Interviewer: The target is the bacterial ATP-dependent Clp protease adapter protein ClpS: MPDLPDRADDAEVLSETASKLEKPKLYKVLLHNDDFTTMDFVVFILSHVFSRPEAESIAIMLQVHNEGVGVAGIYPYEIATMKADKATNLAKAREFPLLCTIEEE

The starting binder is a nanobody: QVQLQESGGGLVQAGGSLRLSCAASGSISSINIFGWYRQAPGKLRELVAAILRDGRTVYADSVKGRFTISRDNAKNTVYLQMNSLKAEDTAVYYCNAAVRETFFGPEYWGQGTQVTVSS

The two are predicted to dock like this:
């Protein structure tokens, strides 16, 4: 499966540009608890779609398990939508009902 | 149903060590994930460390290199070895167990054991 690269270098350039223009709104991608999606699949999604190190992926997965919801990442709207769609499509391919939602920060 | 009992807490001087244990009992077919959480007065409960059945571990940044989680599946027991203790490690430490592989499912908590680190 293709991973989207971490855009740290691009983010720094975009940050300088944004200071001269209207600042973009950021959105949280939220993962929601359910009875059927496996913990291992959630760790996989956090690592490969949201570019989290494995330890962070496990910690976020446990947060969702314990609290019902957790933040997979924070991005501009188009990137947040793309990542939520990718996570949803991977879940659907495995017949998991994983719910991904987007909420303004 | 699973019951969790922590032990090993106490008062220790900064730089010292403690080993926490948590024994699971009851209707135990398997424990998928053991976790240690802590809560200091006036603060939210935070993850300290977790260990999966396959041995993968996670640690809070504040404890990496100082704390080690391990499990003994034959005894249904998880341990937290805490070395180089600091005053900010003072908290009630709670054991947590997730039994199922699925995201949602019963989770179990112990009653907590106090760890106090004096300077």
């Amino acid at each position: 499966m293709p991973d989207l690269p971490d855009r740290a270098d691009d983010a720094e350039v975009l940050s300088e540009t944004a200071s001269k223009l209207e600042k973009p709104k950021l959105y949280k991608v939220l993962l929601h608890n359910d009875d059927f999606t496996t913990m291992d699949f959630v760790v996989f999604i956090l690592s490969h779609v949201f570019s989290r190190p494995e330890a962070e992926s496990i910690a976020i997965m446990l947060q969702v398990h314990n609290e019902g919801v957790g933040v997979a990442g924070i991005y501009p709207y188009e990137i947040a939508t793309m990542k939520a769609d990718k996570a949803t499509n991977l879940a659907k391919a495995r017949e998991f009902p994983l719910l991904c939602t987007i909420e303004e920060e | 149903q699973v019951q969790l009992q922590e032990s090993g807490g106490g008062l220790v001087q900064a730089g010292g060590s403690l080993r926490l244990s948590c024994a699971a009992s009851g209707s135990i077919s398997s424990i998928n994930i053991f976790g240690w959480y802590r809560q200091a007065p006036g603060k939210l409960r935070e993850l300290v460390a977790a260990i999966l059945r396959d041995g993968r571990t996670v640690y809070a940044d504040s404890v990496k290199g100082r704390f080690t989680i391990s499990r003994d599946n034959a005894k249904n027991t998880v341990y937290l070895q805490m070395n180089s203790l600091k005053a900010e490690d003072t908290a009630v430490y709670y054991c947590n167990a997730a039994v199922r592989e699925t995201f949602f499912g019963p989770e179990y908590w112990g009653q907590g054991t106090q760890v106090t680190v004096s300077s």

Where do they meet?

Designer: The site comprises the target's loop from Asn33 to Thr38, helical residues including Met39, Asp40 and Val42, and another helical stretch from Glu54 to Asn66. The nanobody uses mainly CDR2 and CDR3, with help from CDR1 and the framework. Numbering is sequential along each chain, not an antibody scheme. Every structure here, and every gain, loss or tie, is a computed estimate rather than a measurement.

Interviewer: What does p.Phe103Lys do in CDR3?

Designer: The binder's Phe103 nestles among the target's Asn33, Thr37, Val42, Met61, Val64 and Leu98, with its backbone hydrogen-bonded to Thr37 and His65. With lysine, predicted affinity is far lower. No reliable pose emerges, probably because burying a charge among largely nonpolar side chains is costly.

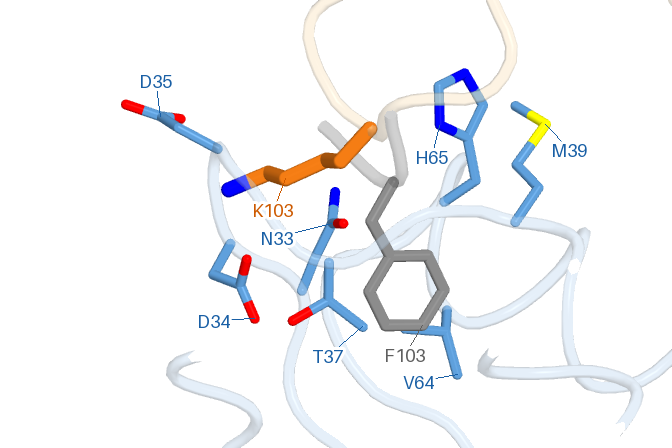
p.Phe103Lys, with the old side chain gray, the new one orange and target residues blue, including Asn33, Thr37, Val64 and His65. The close-ups each come from a single predicted structure, whose polar contacts are dashed; the text goes by what most predictions agree on, which may be fewer bonds.

Interviewer: And p.Gly105Asp, in the same loop?

Designer: Gly105 only grazes the target's His65. The predicted effect is strongly negative, and the binder's placement becomes uncertain. So slight a contact doesn't explain this; the loop may need glycine's backbone freedom.

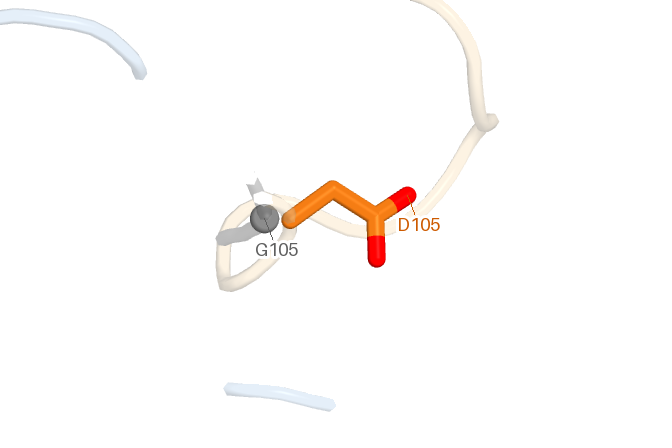
p.Gly105Asp, with no target residue close enough to be drawn.

Interviewer: What about p.Thr102Val?

Designer: Thr102, in CDR3, rests against the target's Asp35 and Phe36. Predicted affinity is essentially unchanged. Valine lightly brushes the target from Asp35 to Met39, and the binder's Val58 loses contact with the target's Ile58. Valine shares threonine's branched shape, which may matter more than the hydroxyl.

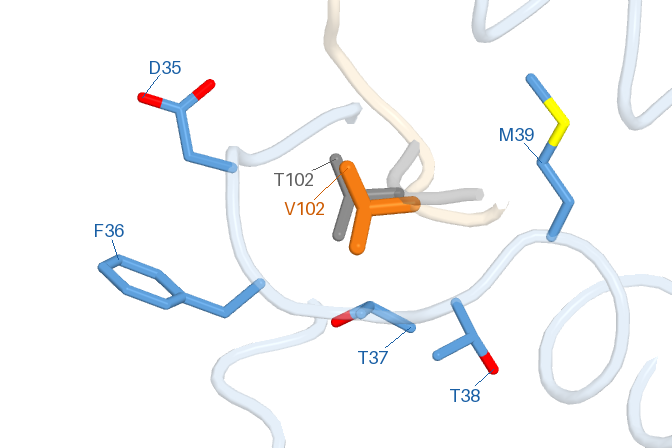
p.Thr102Val beside the target's Asp35 through Met39.

Interviewer: How does p.Glu107Gln fare?

Designer: Glu107, also in CDR3, lies against the target's Asn66. The predicted effect is neutral. Glutamine touches His65 and Asn66, hydrogen-bonding to Asn66 and the His65 backbone. These bonds may merely replace bonds to water, so the starting design remains the running best.

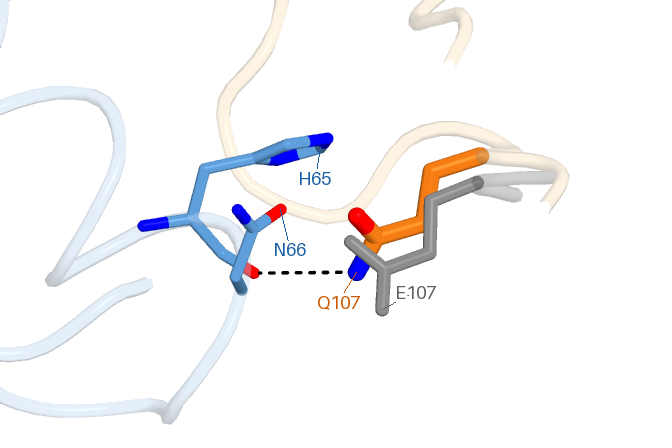
p.Glu107Gln with the target's His65 and Asn66.

Interviewer: Over in CDR2, what happens with p.Val58Leu?

Designer: The binder's Val58 sits against the target's helical Ala55 and Ile58. The mutant is predicted to bind much more weakly and has no dependable pose. Leucine reaches farther than valine and probably crowds the helix.

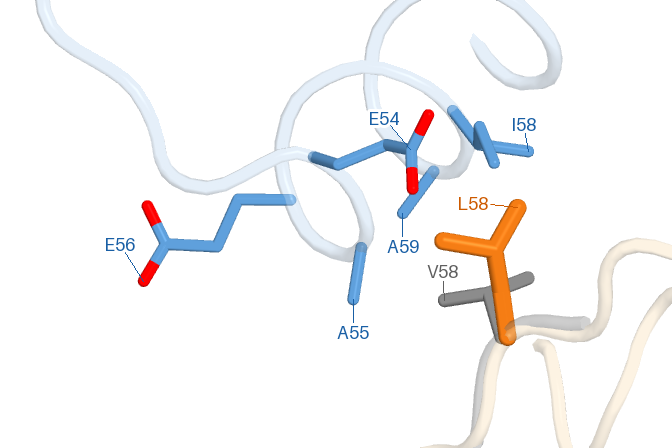
p.Val58Leu laid onto the earlier design's pose, near the target's Ala55, Ile58 and Ala59.

Interviewer: And nearby p.Arg56Ser?

Designer: Arg56, in CDR2, forms salt bridges with the target's Asp40 and Glu54. Serine is predicted to diminish binding sharply. The complex has no convincing arrangement, presumably because a short, neutral side chain cannot pair with those acids.

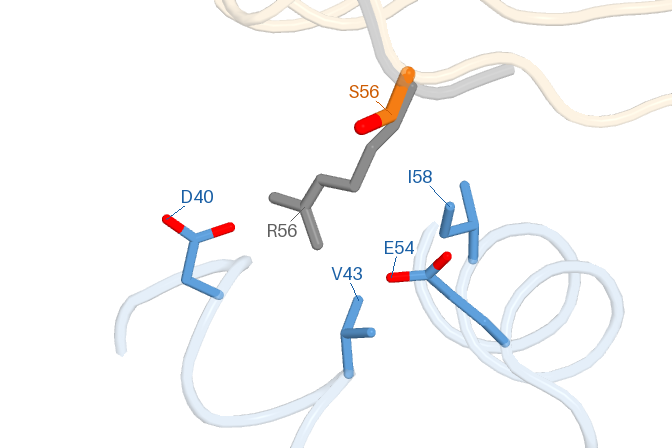
p.Arg56Ser laid onto the earlier design's pose, with the target's Asp40, Val43, Glu54 and Ile58.

Interviewer: What comes of p.Val58Thr?

Designer: This again replaces the valine touching the target's Ala55 and Ile58. Predicted affinity is much higher. Threonine keeps those contacts, adds Ala59 and hydrogen-bonds to the Ala55 backbone, while the binder's Phe103 gains packing against His65. Threonine apparently supplies a polar partner without leucine's bulk. This mutant becomes the running best.

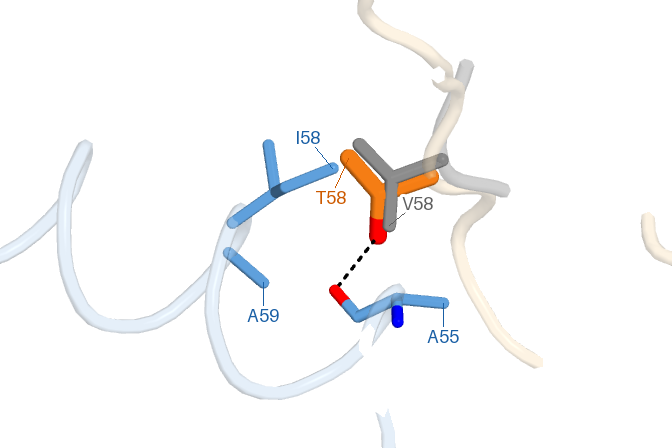
p.Val58Thr with the target's Ala55, Ile58 and Ala59.

Interviewer: On that background, what does p.Glu101Asn do?

Designer: Glu101, in CDR3, hydrogen-bonds backbone to backbone with the target's Met39. The predicted effect is negative. Asparagine retains that bond, touches Thr38, and hydrogen-bonds to both the side chain and backbone of Asp40. The contacts don't explain the decline.

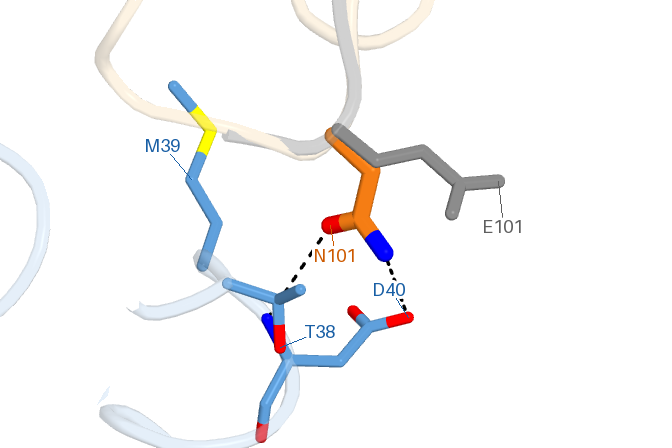
p.Glu101Asn with the target's Thr38, Met39 and Asp40.

Interviewer: How about p.Arg56Lys?

Designer: In the running best, Arg56 makes a salt bridge with the target's Asp40 and leans on Glu54. The mutant is predicted to bind far more weakly. Lysine pairs with Glu54 but gives up Asp40. Positive charge alone seems insufficient; arginine's longer reach and broad guanidinium group probably suit the gap between these acids.

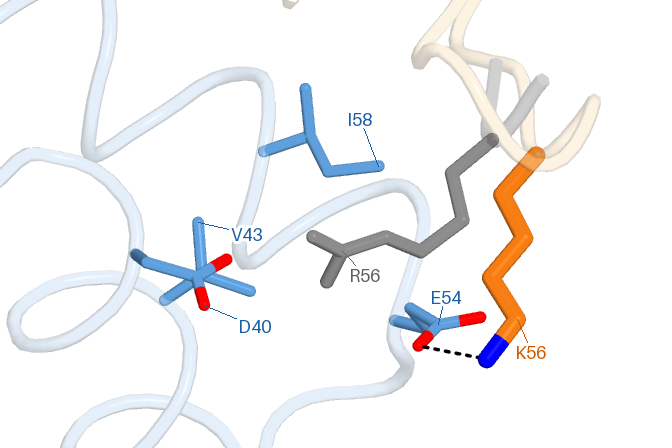
p.Arg56Lys with the target's Asp40, Val43, Glu54 and Ile58.

Interviewer: What follows from p.Ala50Tyr?

Designer: Ala50, in CDR2, makes only glancing contact with the target's Leu62. Tyrosine is predicted to diminish binding greatly, leaving no trustworthy pose. There is probably too little room for an aromatic ring against this helix.

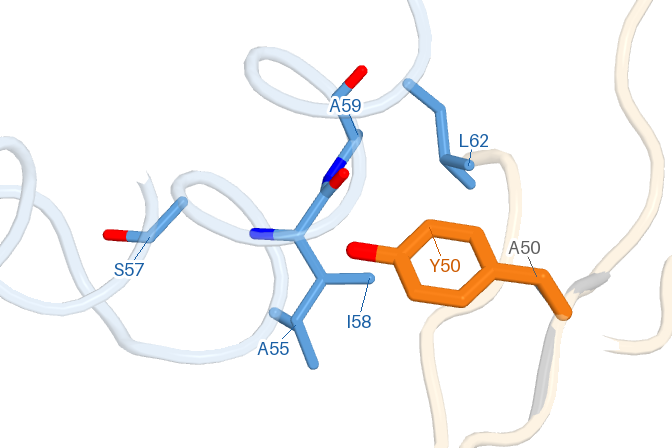
p.Ala50Tyr laid onto the earlier design's pose, near the target's Ile58, Ala59 and Leu62.

Interviewer: And p.Arg100Val, back in CDR3?

Designer: Arg100 just skims the target's Met39. Here predicted affinity is lower. Valine makes no consistent target contact, but little contact is lost, so the cause is unclear. Arginine might support the loop's shape or complement this acidic target from a distance.

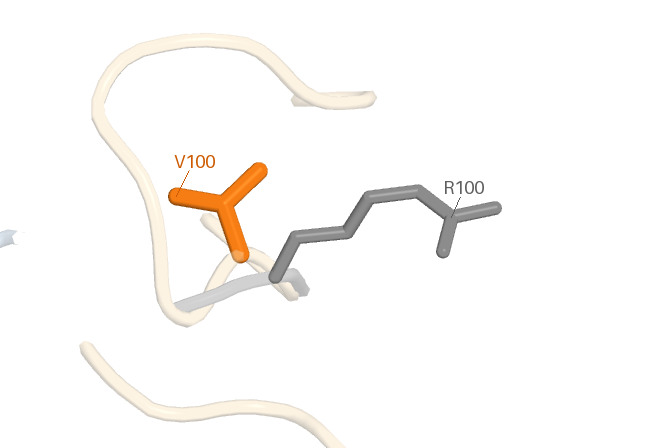
p.Arg100Val, with no target residue near enough to appear.

Interviewer: What does p.Arg56Tyr give?

Designer: It replaces the arginine that pairs with the target's Asp40 and lies along Glu54. The predicted effect is heavily negative, with no settled pose. Tyrosine is large but uncharged. Taken with serine and lysine, this suggests the site needs arginine's charge and geometry together.

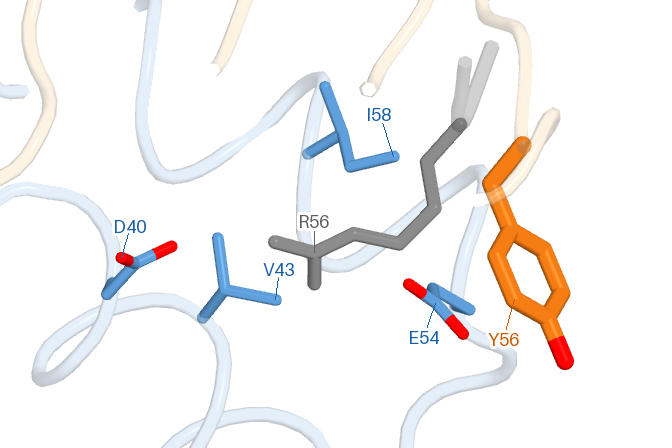
p.Arg56Tyr with the target's Asp40, Val43, Glu54 and Ile58.

Interviewer: How does p.Thr102Gly turn out?

Designer: In the running best, Thr102 hydrogen-bonds to the target's Asp35 backbone and touches Phe36 and Thr38. With glycine, predicted affinity is much lower. Only faint contacts remain, from Asp35 to Met39. The binder's Glu101 also loses its backbone bond to Met39, and Phe103 its packing against His65. Since valine is tolerated in the starting design, a branched side chain may steady a loop that glycine loosens.

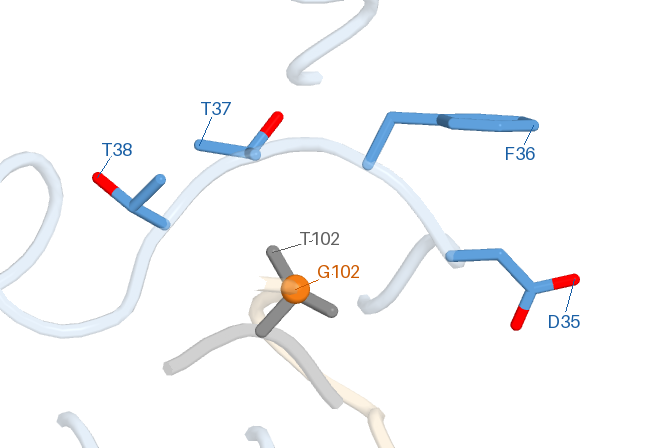
p.Thr102Gly with the target's Asp35, Phe36, Thr37 and Thr38.

Interviewer: What about p.Phe103Leu?

Designer: Phe103 now contacts the target's Asn33, Met39, Met61 and His65. Leucine is predicted to boost binding substantially. It fits among Asn33, Thr37, Val42, Met61 and Val64, and its backbone hydrogen-bonds to Thr37 and His65, as in the starting design. Nonpolar unlike lysine, and smaller than phenylalanine, it probably seats more comfortably in the pocket. The running best now carries Thr58 and Leu103.

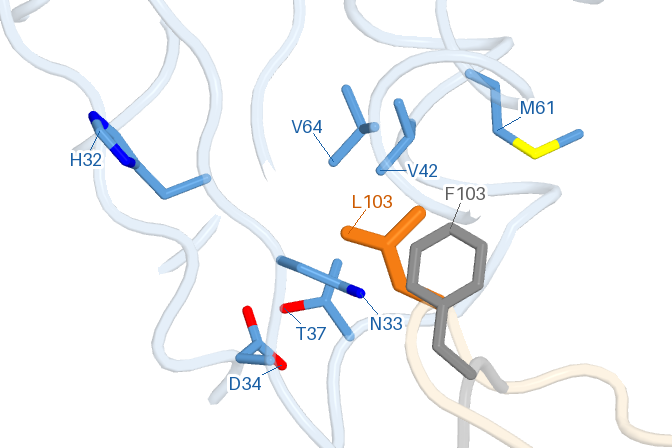
p.Phe103Leu among target residues including Asn33, Thr37, Val42, Met61 and Val64.

Interviewer: From there, what does p.Glu107Asp do?

Designer: Glu107 at this point only brushes the target's His65 and Asn66. The mutant is predicted to bind more tightly. Aspartate rests against His65 and hydrogen-bonds to it, although the binder's Leu47 loses contact with Ala59, and Arg56 loses a salt bridge to Glu54. Given glutamine's neutral result earlier, the shorter reach may be what places a polar group well. Asp107 joins the running best.

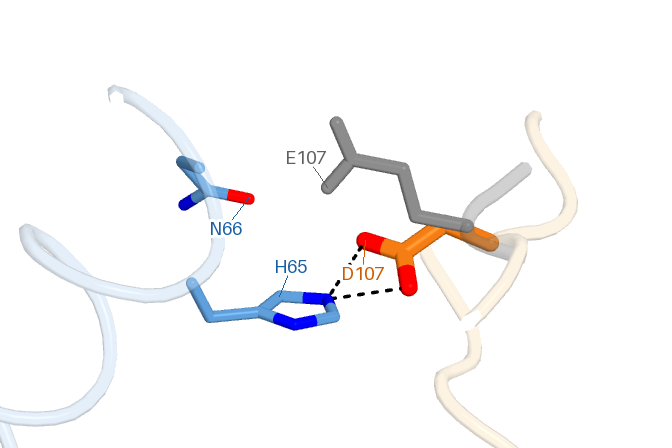
p.Glu107Asp with the target's His65 and Asn66.

Interviewer: And p.Gly105Asp on this background?

Designer: Gly105 still sits at the fringe of the target's His65. Predicted affinity is far lower. Aspartate makes similarly slight contact, but the binder's Thr102 loses Asp35 and Phe36, and Phe104 loses Asp34. New contacts, Leu47 with the target's Leu62 and Leu103 with Thr37, evidently don't compensate. The pattern suggests that replacing glycine distorts CDR3.

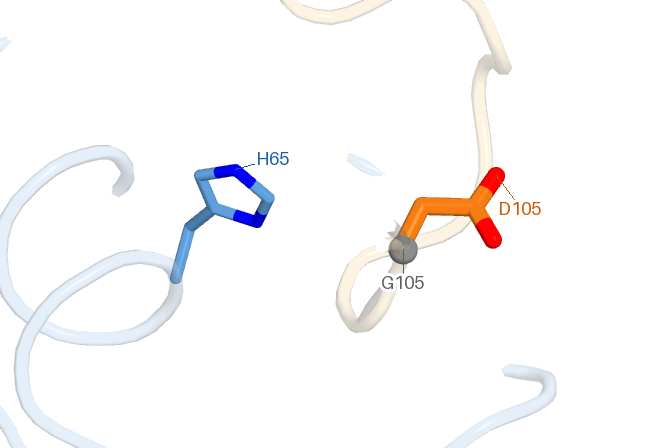
p.Gly105Asp with the target's His65.

Interviewer: Which design is best overall?

Designer: The one carrying p.Val58Thr, p.Phe103Leu and p.Glu107Asp. It has a confidently modelled interface and is predicted to bind far more tightly than the start: QVQLQESGGGLVQAGGSLRLSCAASGSISSINIFGWYRQAPGKLRELVAAILRDGRTTYADSVKGRFTISRDNAKNTVYLQMNSLKAEDTAVYYCNAAVRETLFGPDYWGQGTQVTVSS

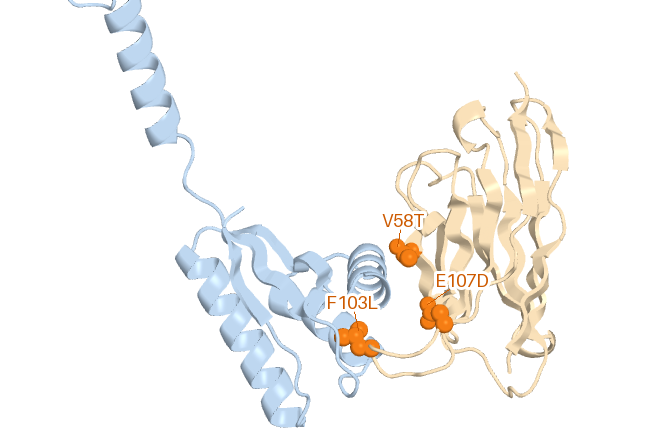
The whole final complex, with the target pale blue, the binder pale orange and side chains that differ from the start as orange spheres.

Interviewer: So what does this target want from a binder?

Designer: In CDR3, the predictions favor leucine at 103, filling the pocket by the target's Val42, Met61 and Val64. Backbone hydrogen bonds hold the surrounding loop, from the binder's Glu101 to Met39, Leu103 to Thr37 and His65, and Phe104 to Asn33 and Asp34. They also favor Arg100, a small branched residue at 102, glycine at 105, and aspartate at 107 facing the target's His65.

In CDR2, they favor arginine at 56 for the target's Asp40 and Glu54, and threonine at 58 for the Ala55 backbone. The binder's Ile33, Tyr37 and Leu52 also contact the target, though their importance is untested.

The predictions argue against lysine in the pocket, extra bulk at binder positions 50 and 58, swapping out Arg56, glycine at 102 and aspartate at 105. Added hydrogen bonds alone are no guarantee of higher predicted affinity, as Asn101 and Gln107 show.